# Nanobody Mutations at the Surface of a NifX Family Protein

The target is a bacterial protein, a putative Fe-Mo cluster-binding member of the NifX family; the sequence shown may be one domain of it. The binder is a nanobody. Every structure and outcome here is computed, and no assay has tested any of them.

Target sequence: MKIAVTYDRGNVFQHFGQTTQFKIYEVEDQHVISQDVADTNGDGHGALAGFLTRLGVKTLICGGIGAGARNALSEAGIKLYPGVEGNADEAVNSLLSGSLQFDPETQCSHHHEGGEDHDCGHHHHGESCHD

Starting nanobody: QVQLVQSGGGLVQAGGSLRLSCAASVRSGNIFAMGWYRQAPGKQRELVADILLNGNALYADSGKGRFTISRDNAKNTVYLQMNRLKPEDTAVYYCHADTLGRSYEEAWGQGTQVTVSS

Backbone model:
Amino acid sequence: MKIAVTYDRGNVFQHFGQTTQFKIYEVEDQHVISQDVADTNGDGHGALAGFLTRLGVKTLICGGIGAGARNALSEAGIKLYPGVEGNADEAVNSLLSGSLQFDPETQCSHHHEGGEDHDCGHHHHGESCHD
Amino acid sequence: QVQLVQSGGGLVQAGGSLRLSCAASVRSGNIFAMGWYRQAPGKQRELVADILLNGNALYADSGKGRFTISRDNAKNTVYLQMNRLKPEDTAVYYCHADTLGRSYEEAWGQGTQVTVSS
Repeated sequence: MKIAVTYDRGNVFQHFGQTTQFKIYEVEDQHVISQDVADTNGDGHGALAGFLTRLGVKTLICGGIGAGARNALSEAGIKLYPGVEGNADEAVNSLLSGSLQFDPETQCSHHHEGGEDHDCGHHHHGESCHD
Repeated sequence: QVQLVQSGGGLVQAGGSLRLSCAASVRSGNIFAMGWYRQAPGKQRELVADILLNGNALYADSGKGRFTISRDNAKNTVYLQMNRLKPEDTAVYYCHADTLGRSYEEAWGQGTQVTVSS
């Protein structure tokens, strides 16, 4: 079984459409038996869903995610646990124990600590993650 | 090994309600997620709802706000309450479990027909 996490320097990355890395976990005997960081090509959510499908990923853990990406993942048959924060390895272990904290209603998070003009879609400031 | 036995389903008028049940029998390994999928004729099987041991639930958009998944950990049983049913909810509903023992395995229930008449 392969689980992917949107990944940035040990943590769950918060913007699915902008993710440049996935950490891929292969699970056997109730344990992670291998893990690898895979670089993306930086394309939009449809290409990312295709990328995960080609890797044989069945389940995705991510942070924020928009409606277009949710639809693409659903069409690819990938089960999605969104709205996850913190350490990626810990998130996977929590899922496998049935204790993962996730927010099924989360939207793409792009709120900043010092700037406010970021969105997932690359438009003007709009607070939208649909793109 | 995990076996899933479903009950519930049947024929109901649009706007009505049904409750599906699925009991798990575990011989070995751990179930970390249980849920429901559905398949209408000529369509691919799709997720309806998923629930973890801690009770956190995930819903597909098609049933969001109308369907509720719950679990009774003491009975190893999950339930799908389906309210305000529509003709487009007509499908075979399958209980599903993600299990982890020596290897990852999926367990599937036998399927139950849900038919919603207009």

Numbering runs sequentially along each chain. In the starting model, the nanobody's CDR2 lies along the target's 98-102 loop: binder L52, L53 and L58 supply nonpolar contact, while N54 and N56 hydrogen-bond to the target's backbone. Binder D50 and D98 both form salt bridges with target K79. In CDR1, F32 rests on target M1, L95 and L96. In CDR3, L100 touches target V27, Q30 and L96, G101 and R102 pair backbone to backbone with target Q30 and D29, and Y104 and E106 reach target K58. Framework K64 pairs with target E105.

Each trial mutates the reference, meaning the best design so far, and is compared with it.

1. Q: Is N to S at position 56, with L to I at 100 and G to R at 101, something I'd regret ordering, binding-wise?
A: Probably; predicted binding gets worse, and the reference stays. In CDR2, N56 hydrogen-bonds to the backbone of target L100 and touches F102; S56 keeps only the F102 contact. In CDR3, I100 loses target V27, while R101 still hydrogen-bonds to Q30 through its own backbone. The shorter S side chain may be one cost, but the three mutations can't be separated.

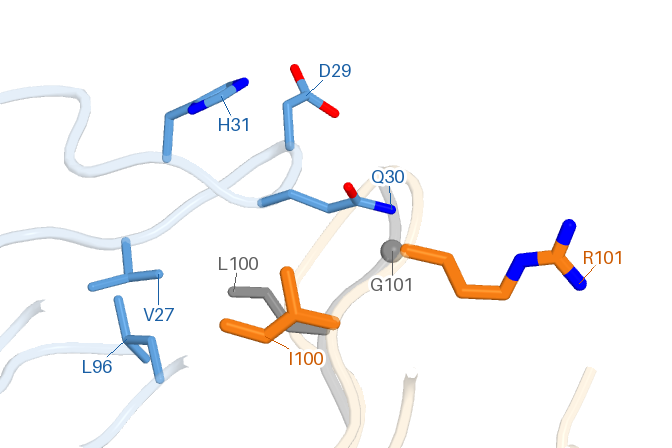
L to I at position 100 and G to R at 101, old side chains gray and new ones orange, near target V27, Q30 and L96 in blue. Throughout, dashed lines are the polar contacts of just the one model drawn; the discussion ignores those that don't recur across predictions.

2. Q: Tell me if D to E at position 50, together with R to K at 102, compromises binding.
A: Yes, predicted binding is badly compromised, so the reference is kept. In CDR2, E50 retains the salt bridge to target K79 and the hydrogen bond to Y81. In CDR3, K102 retains its backbone pairing with target D29. The one listed loss is elsewhere: binder E106 no longer pairs with target K58. That seems small for so large a drop, which the contacts don't fully explain.

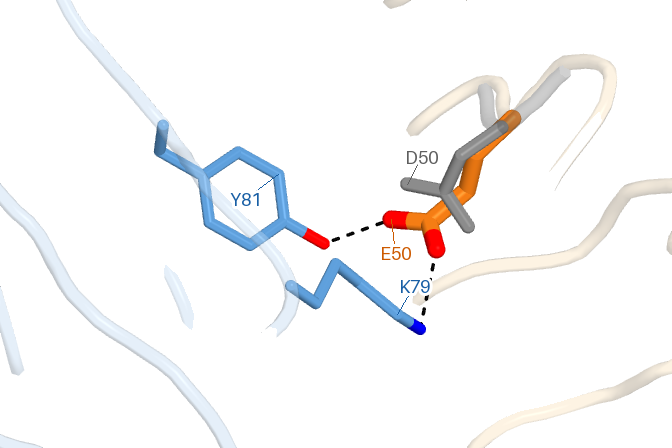
D to E at position 50, beside target K79 and Y81.

3. Q: Sort L to D at position 52, A to L at 57 and L to V at 58, made together, into one of three bins: stronger binder, weaker binder, or no change.
A: Weaker binder, by a wide predicted margin; the reference stands. All three sit in CDR2. L52 touches target Y81, L95, G98, L100 and F102, L58 touches F102, and A57 only grazes F102 and P104. The model finds no reliable placement for the variant, so there are no new contacts to compare. A charged D in L52's largely nonpolar surroundings is a likely problem, though the trial doesn't isolate it.

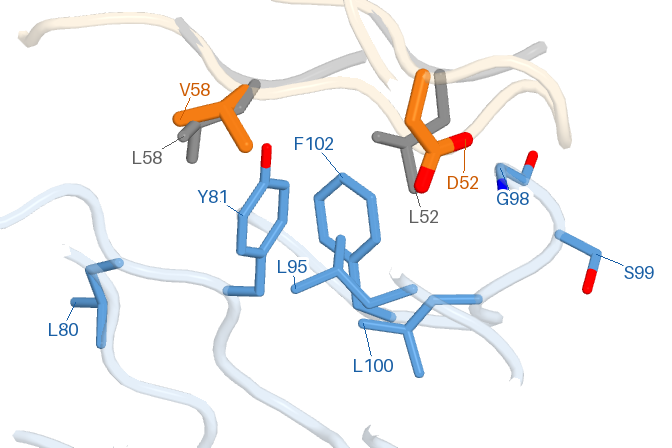
L to D at position 52 and L to V at 58, laid onto the earlier design's pose near target Y81, L95, L100 and F102.

4. Q: Is the CDR2 trio of D to S at position 50, L to Y at 53 and N to L at 56 something I'd regret ordering, binding-wise?
A: Probably; predicted binding gets far worse, and the reference is unchanged. D50 pairs with target K79, L53 lies against G98 and pairs with its backbone, and N56 hydrogen-bonds to the backbone of L100. The variant has no dependable modelled pose. S can't supply D's negative charge and L can't supply N's side-chain hydrogen bond, so either loss may contribute.

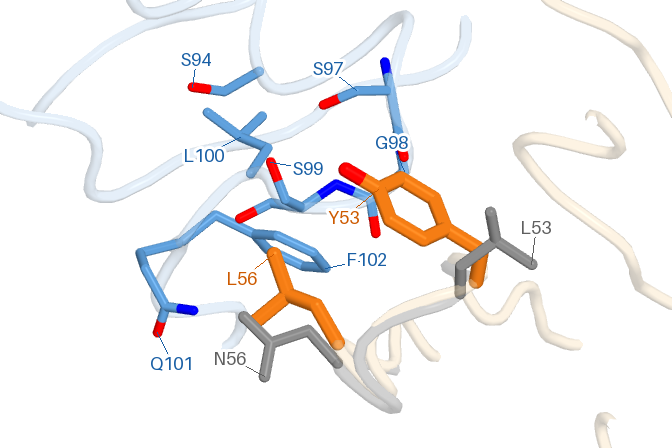
N to L at position 56 and L to Y at 53, laid onto the earlier design's pose near target G98, L100 and F102.

5. Q: Tell me if the CDR3 set of D to F at position 98, R to K at 102 and E to W at 106 compromises binding.
A: Yes, predicted binding is severely compromised; the reference carries on. D98 pairs with target K79 and E106 with target K58, while R102 uses its backbone to reach D29. With the mutations, the model can't settle the nanobody on the target. Two negative charges facing two lysines have been replaced by uncharged aromatics, a plausible reason for the drop, though the shares are unknown.

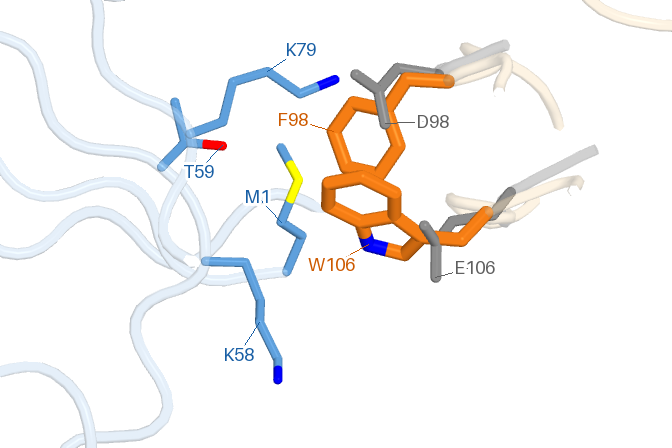
D to F at position 98 and E to W at 106, near target K58 and K79.

6. Q: Sort F to N at position 32 plus Y to N at 104 into one of three bins: stronger binder, weaker binder, or no change.
A: Weaker binder, as predicted, so neither mutation is kept. In CDR1, F32 gives up target M1 and L95; N32 instead hydrogen-bonds to the backbone of L96 and touches S97 and G98. In CDR3, Y104 loses M1 and K58, and N104 finds no lasting partner. Binder N56 gains a hydrogen bond to the backbone of target F102, but L100 loses V27 and R102 loses its pairing with D29. Swapping two aromatics for small polar groups probably costs nonpolar contact.

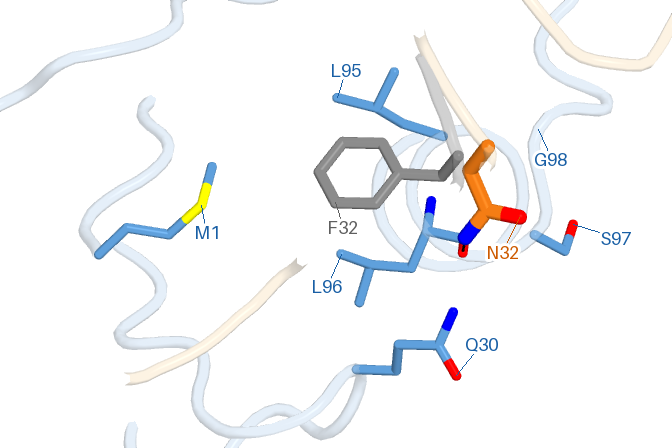
F to N at position 32, near target M1, L95, L96 and S97.

7. Q: Is N to R at position 56, with R to A at 102 and S to P at 103, something I'd regret ordering, binding-wise?
A: Not really; predicted binding is about unchanged, and the reference remains. In CDR2, R56 trades the hydrogen bond to L100's backbone for one to target Q101 and still touches F102. In CDR3, A102 loses its link to D29, P103 loses a marginal contact with E28 and D29, and G101 no longer pairs with Q30. R56's new polar contact may offset some of this.

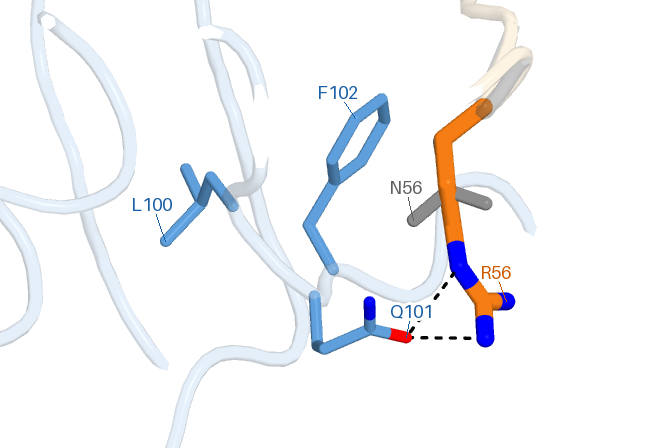
N to R at position 56, near target L100, Q101 and F102.

8. Q: Tell me if L to Y at position 53, paired with S to N at 103, compromises binding.
A: Yes, predicted binding is heavily compromised; the reference holds. In CDR2, L53 lies against target G98, while S103 in CDR3 makes only slight contact with E28 and D29. The variant yields no trustworthy pose. Y is bulkier than L, so crowding beside G98 is a reasonable suspicion, but S to N came with it.

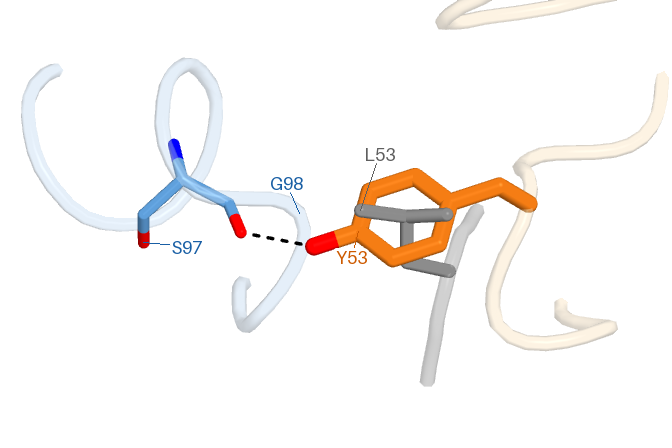
L to Y at position 53, near target S97 and G98.

9. Q: Sort N to S at position 30 with E to H at 106 into one of three bins: stronger binder, weaker binder, or no change.
A: Stronger binder, by prediction, and both mutations enter the reference. In CDR1, position 30 brushes target Q30 before and after. In CDR3, E106 gives up its salt bridge with K58, and H106 touches M1 instead. Nearby, binder Y104 gains a backbone pairing with M1 and contacts with K2 and I3. That added contact may outweigh the lost charge pair.

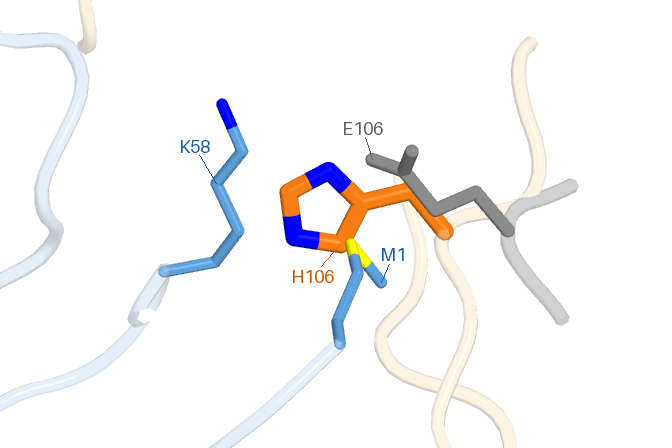
E to H at position 106, near target M1 and K58.

10. Q: Is L to M at position 58, with G to A at 101 and H back to E at 106, something I'd regret ordering, binding-wise?
A: No, predicted binding improves, and all three join S30 in the reference. In CDR2, M58 keeps L58's contacts with target K79, F102 and P104 and adds Y81. In CDR3, A101 keeps its backbone pairing with Q30 but not D29, and E106 touches M1 as H106 did, without regaining the K58 salt bridge. M's long nonpolar side chain plausibly helps, though it isn't tested alone.

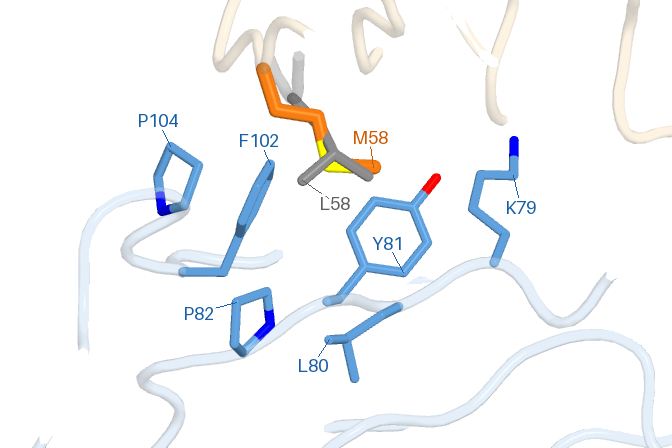
L to M at position 58, near target K79, Y81, F102 and P104.

11. Q: Tell me if L to F at position 52, along with L to F at 100, compromises binding.
A: Yes, predicted binding is greatly compromised, and the reference keeps both leucines. L52 in CDR2 touches target Y81, L95, G98, L100 and F102; L100 in CDR3 touches V27 and L96. With two phenylalanines, the modelled complex has no reliable pose. Both replacements are nonpolar, so size or shape is a likelier difficulty than polarity.

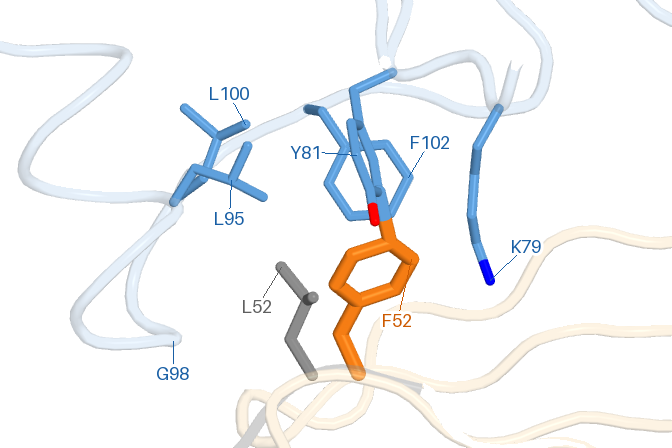
L to F at position 52, near target Y81, L95, L100 and F102.

12. Q: Sort S to K at position 30, L to I at 100 and Y to W at 104, taken together, into one of three bins: stronger binder, weaker binder, or no change.
A: Weaker binder, the prediction says; the reference is retained. In CDR1, K30 loses the faint contact with target Q30. In CDR3, I100 keeps V27 and L96. W104 still touches M1, K2, I3 and T59, but Y104's hydrogen bond to T59 and backbone pairing with M1 are gone. Those lost polar links may explain the decline.

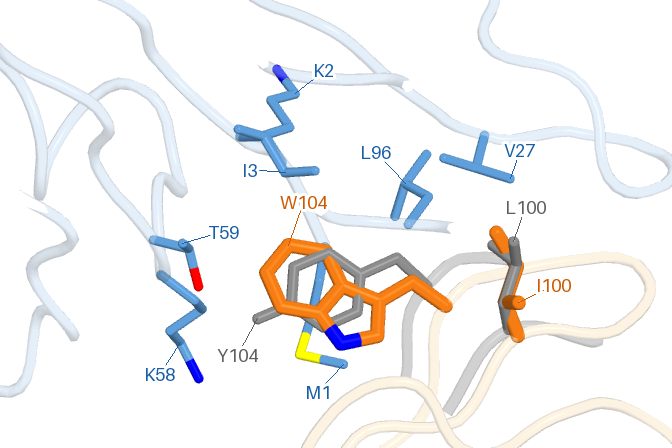
Y to W at position 104 and L to I at 100, near target M1, I3, T59 and L96.

13. Q: Is L to S at position 53, with R to H at 102 and Y to E at 104, something I'd regret ordering, binding-wise?
A: Probably; predicted binding gets worse, and the reference is untouched. In CDR2, S53 keeps both its contact and its backbone pairing with target G98. In CDR3, H102 still hydrogen-bonds to D29, but E104 loses M1, K2, I3 and T59. Binder F32 and E105 pick up M1 as E106 lets it go. Losing the aromatic ring at 104 is the likeliest cost.

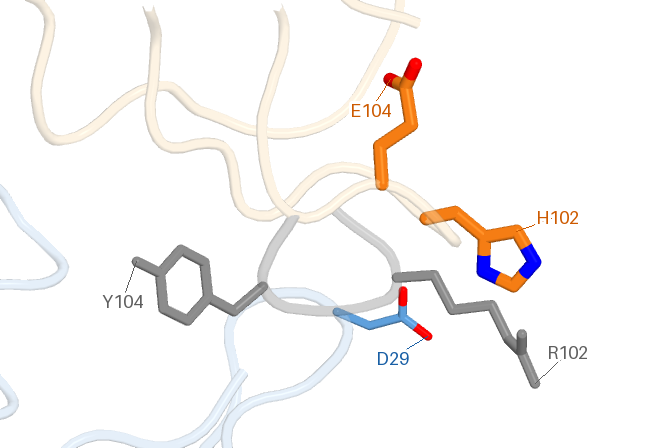
Y to E at position 104 and R to H at 102, with the old binder laid onto the new pose, near target D29.

14. Q: Tell me if F to Y at position 32, combined with N to F at 56, compromises binding.
A: Yes, predicted binding is strongly compromised, so the reference stays put. F32 in CDR1 rests on target L95 and L96; N56 in CDR2 hydrogen-bonds to the backbone of L100 and touches F102. The variant can't be placed with confidence. Y adds a polar group beside two leucines, and F removes N's hydrogen bond; either could matter.

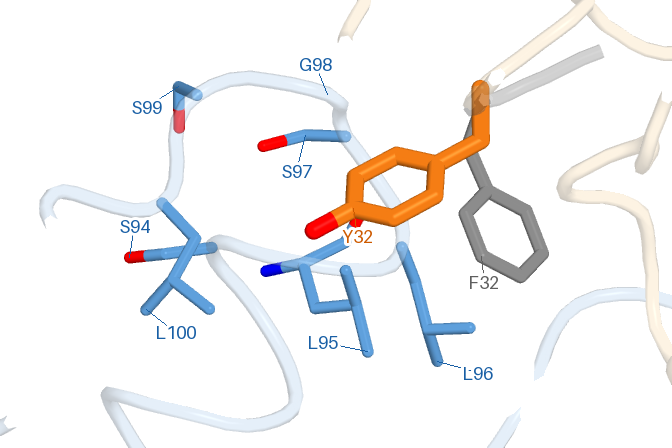
F to Y at position 32, laid onto the earlier design's pose near target L95, L96 and S97.

15. Q: Sort L to I at position 53 with A to V at 101 into one of three bins: stronger binder, weaker binder, or no change.
A: Weaker binder, with a large predicted drop; neither mutation is adopted. In CDR2, I53 keeps L53's contact and backbone pairing with target G98. In CDR3, V101 still hydrogen-bonds to Q30 through its backbone. Yet nearby Y104 loses its pairing with M1 and its contacts with K2 and I3. V's extra bulk may disturb that neighbor, but this remains a guess.

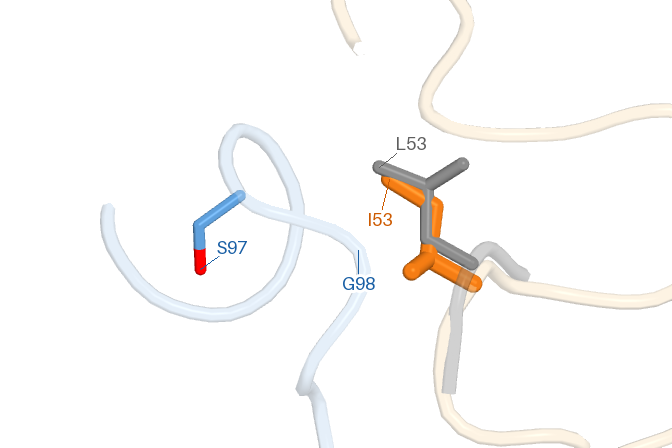
L to I at position 53, near target S97 and G98.

The best design overall is the reference from trial 10. It differs from the start by N to S at position 30, L to M at 58 and G to A at 101, and its predicted binding is far better than the start's.

Final nanobody: QVQLVQSGGGLVQAGGSLRLSCAASVRSGSIFAMGWYRQAPGKQRELVADILLNGNAMYADSGKGRFTISRDNAKNTVYLQMNRLKPEDTAVYYCHADTLARSYEEAWGQGTQVTVSS

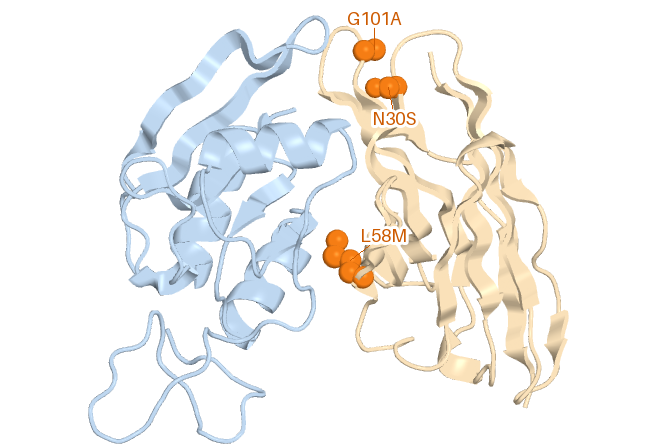
The whole final complex, target pale blue and binder pale orange, with the side chains that differ from the start as orange spheres.

What does this target want from a binder? The predictions favor nonpolar side chains in CDR2 at 52 and 58, facing target Y81, L100 and F102. L suits 52, where D and F both appear in failed combinations; M at 58 belongs to the best design. At 53, keep L: Y, I and S all occur in losing trials, even where contact with G98 survives.

Acids at 50 and 98 answer target K79. D is the safer choice at 50, since E keeps the salt bridge yet sits in a much weaker pair. N at 56 is favored for its hydrogen bond to the target's backbone, though R appears in a neutral trial.

F at 32 and L at 100 suit the target's L95-L96 patch. Y at 104 combines aromatic contact with hydrogen bonding near M1 and T59; N, W and E there all accompany losses. Keep 101 small, as G or A. At 106, E and H both appear in improved designs, while W appears in a failed one. Most mutations came in groups, so these remain leanings rather than isolated effects.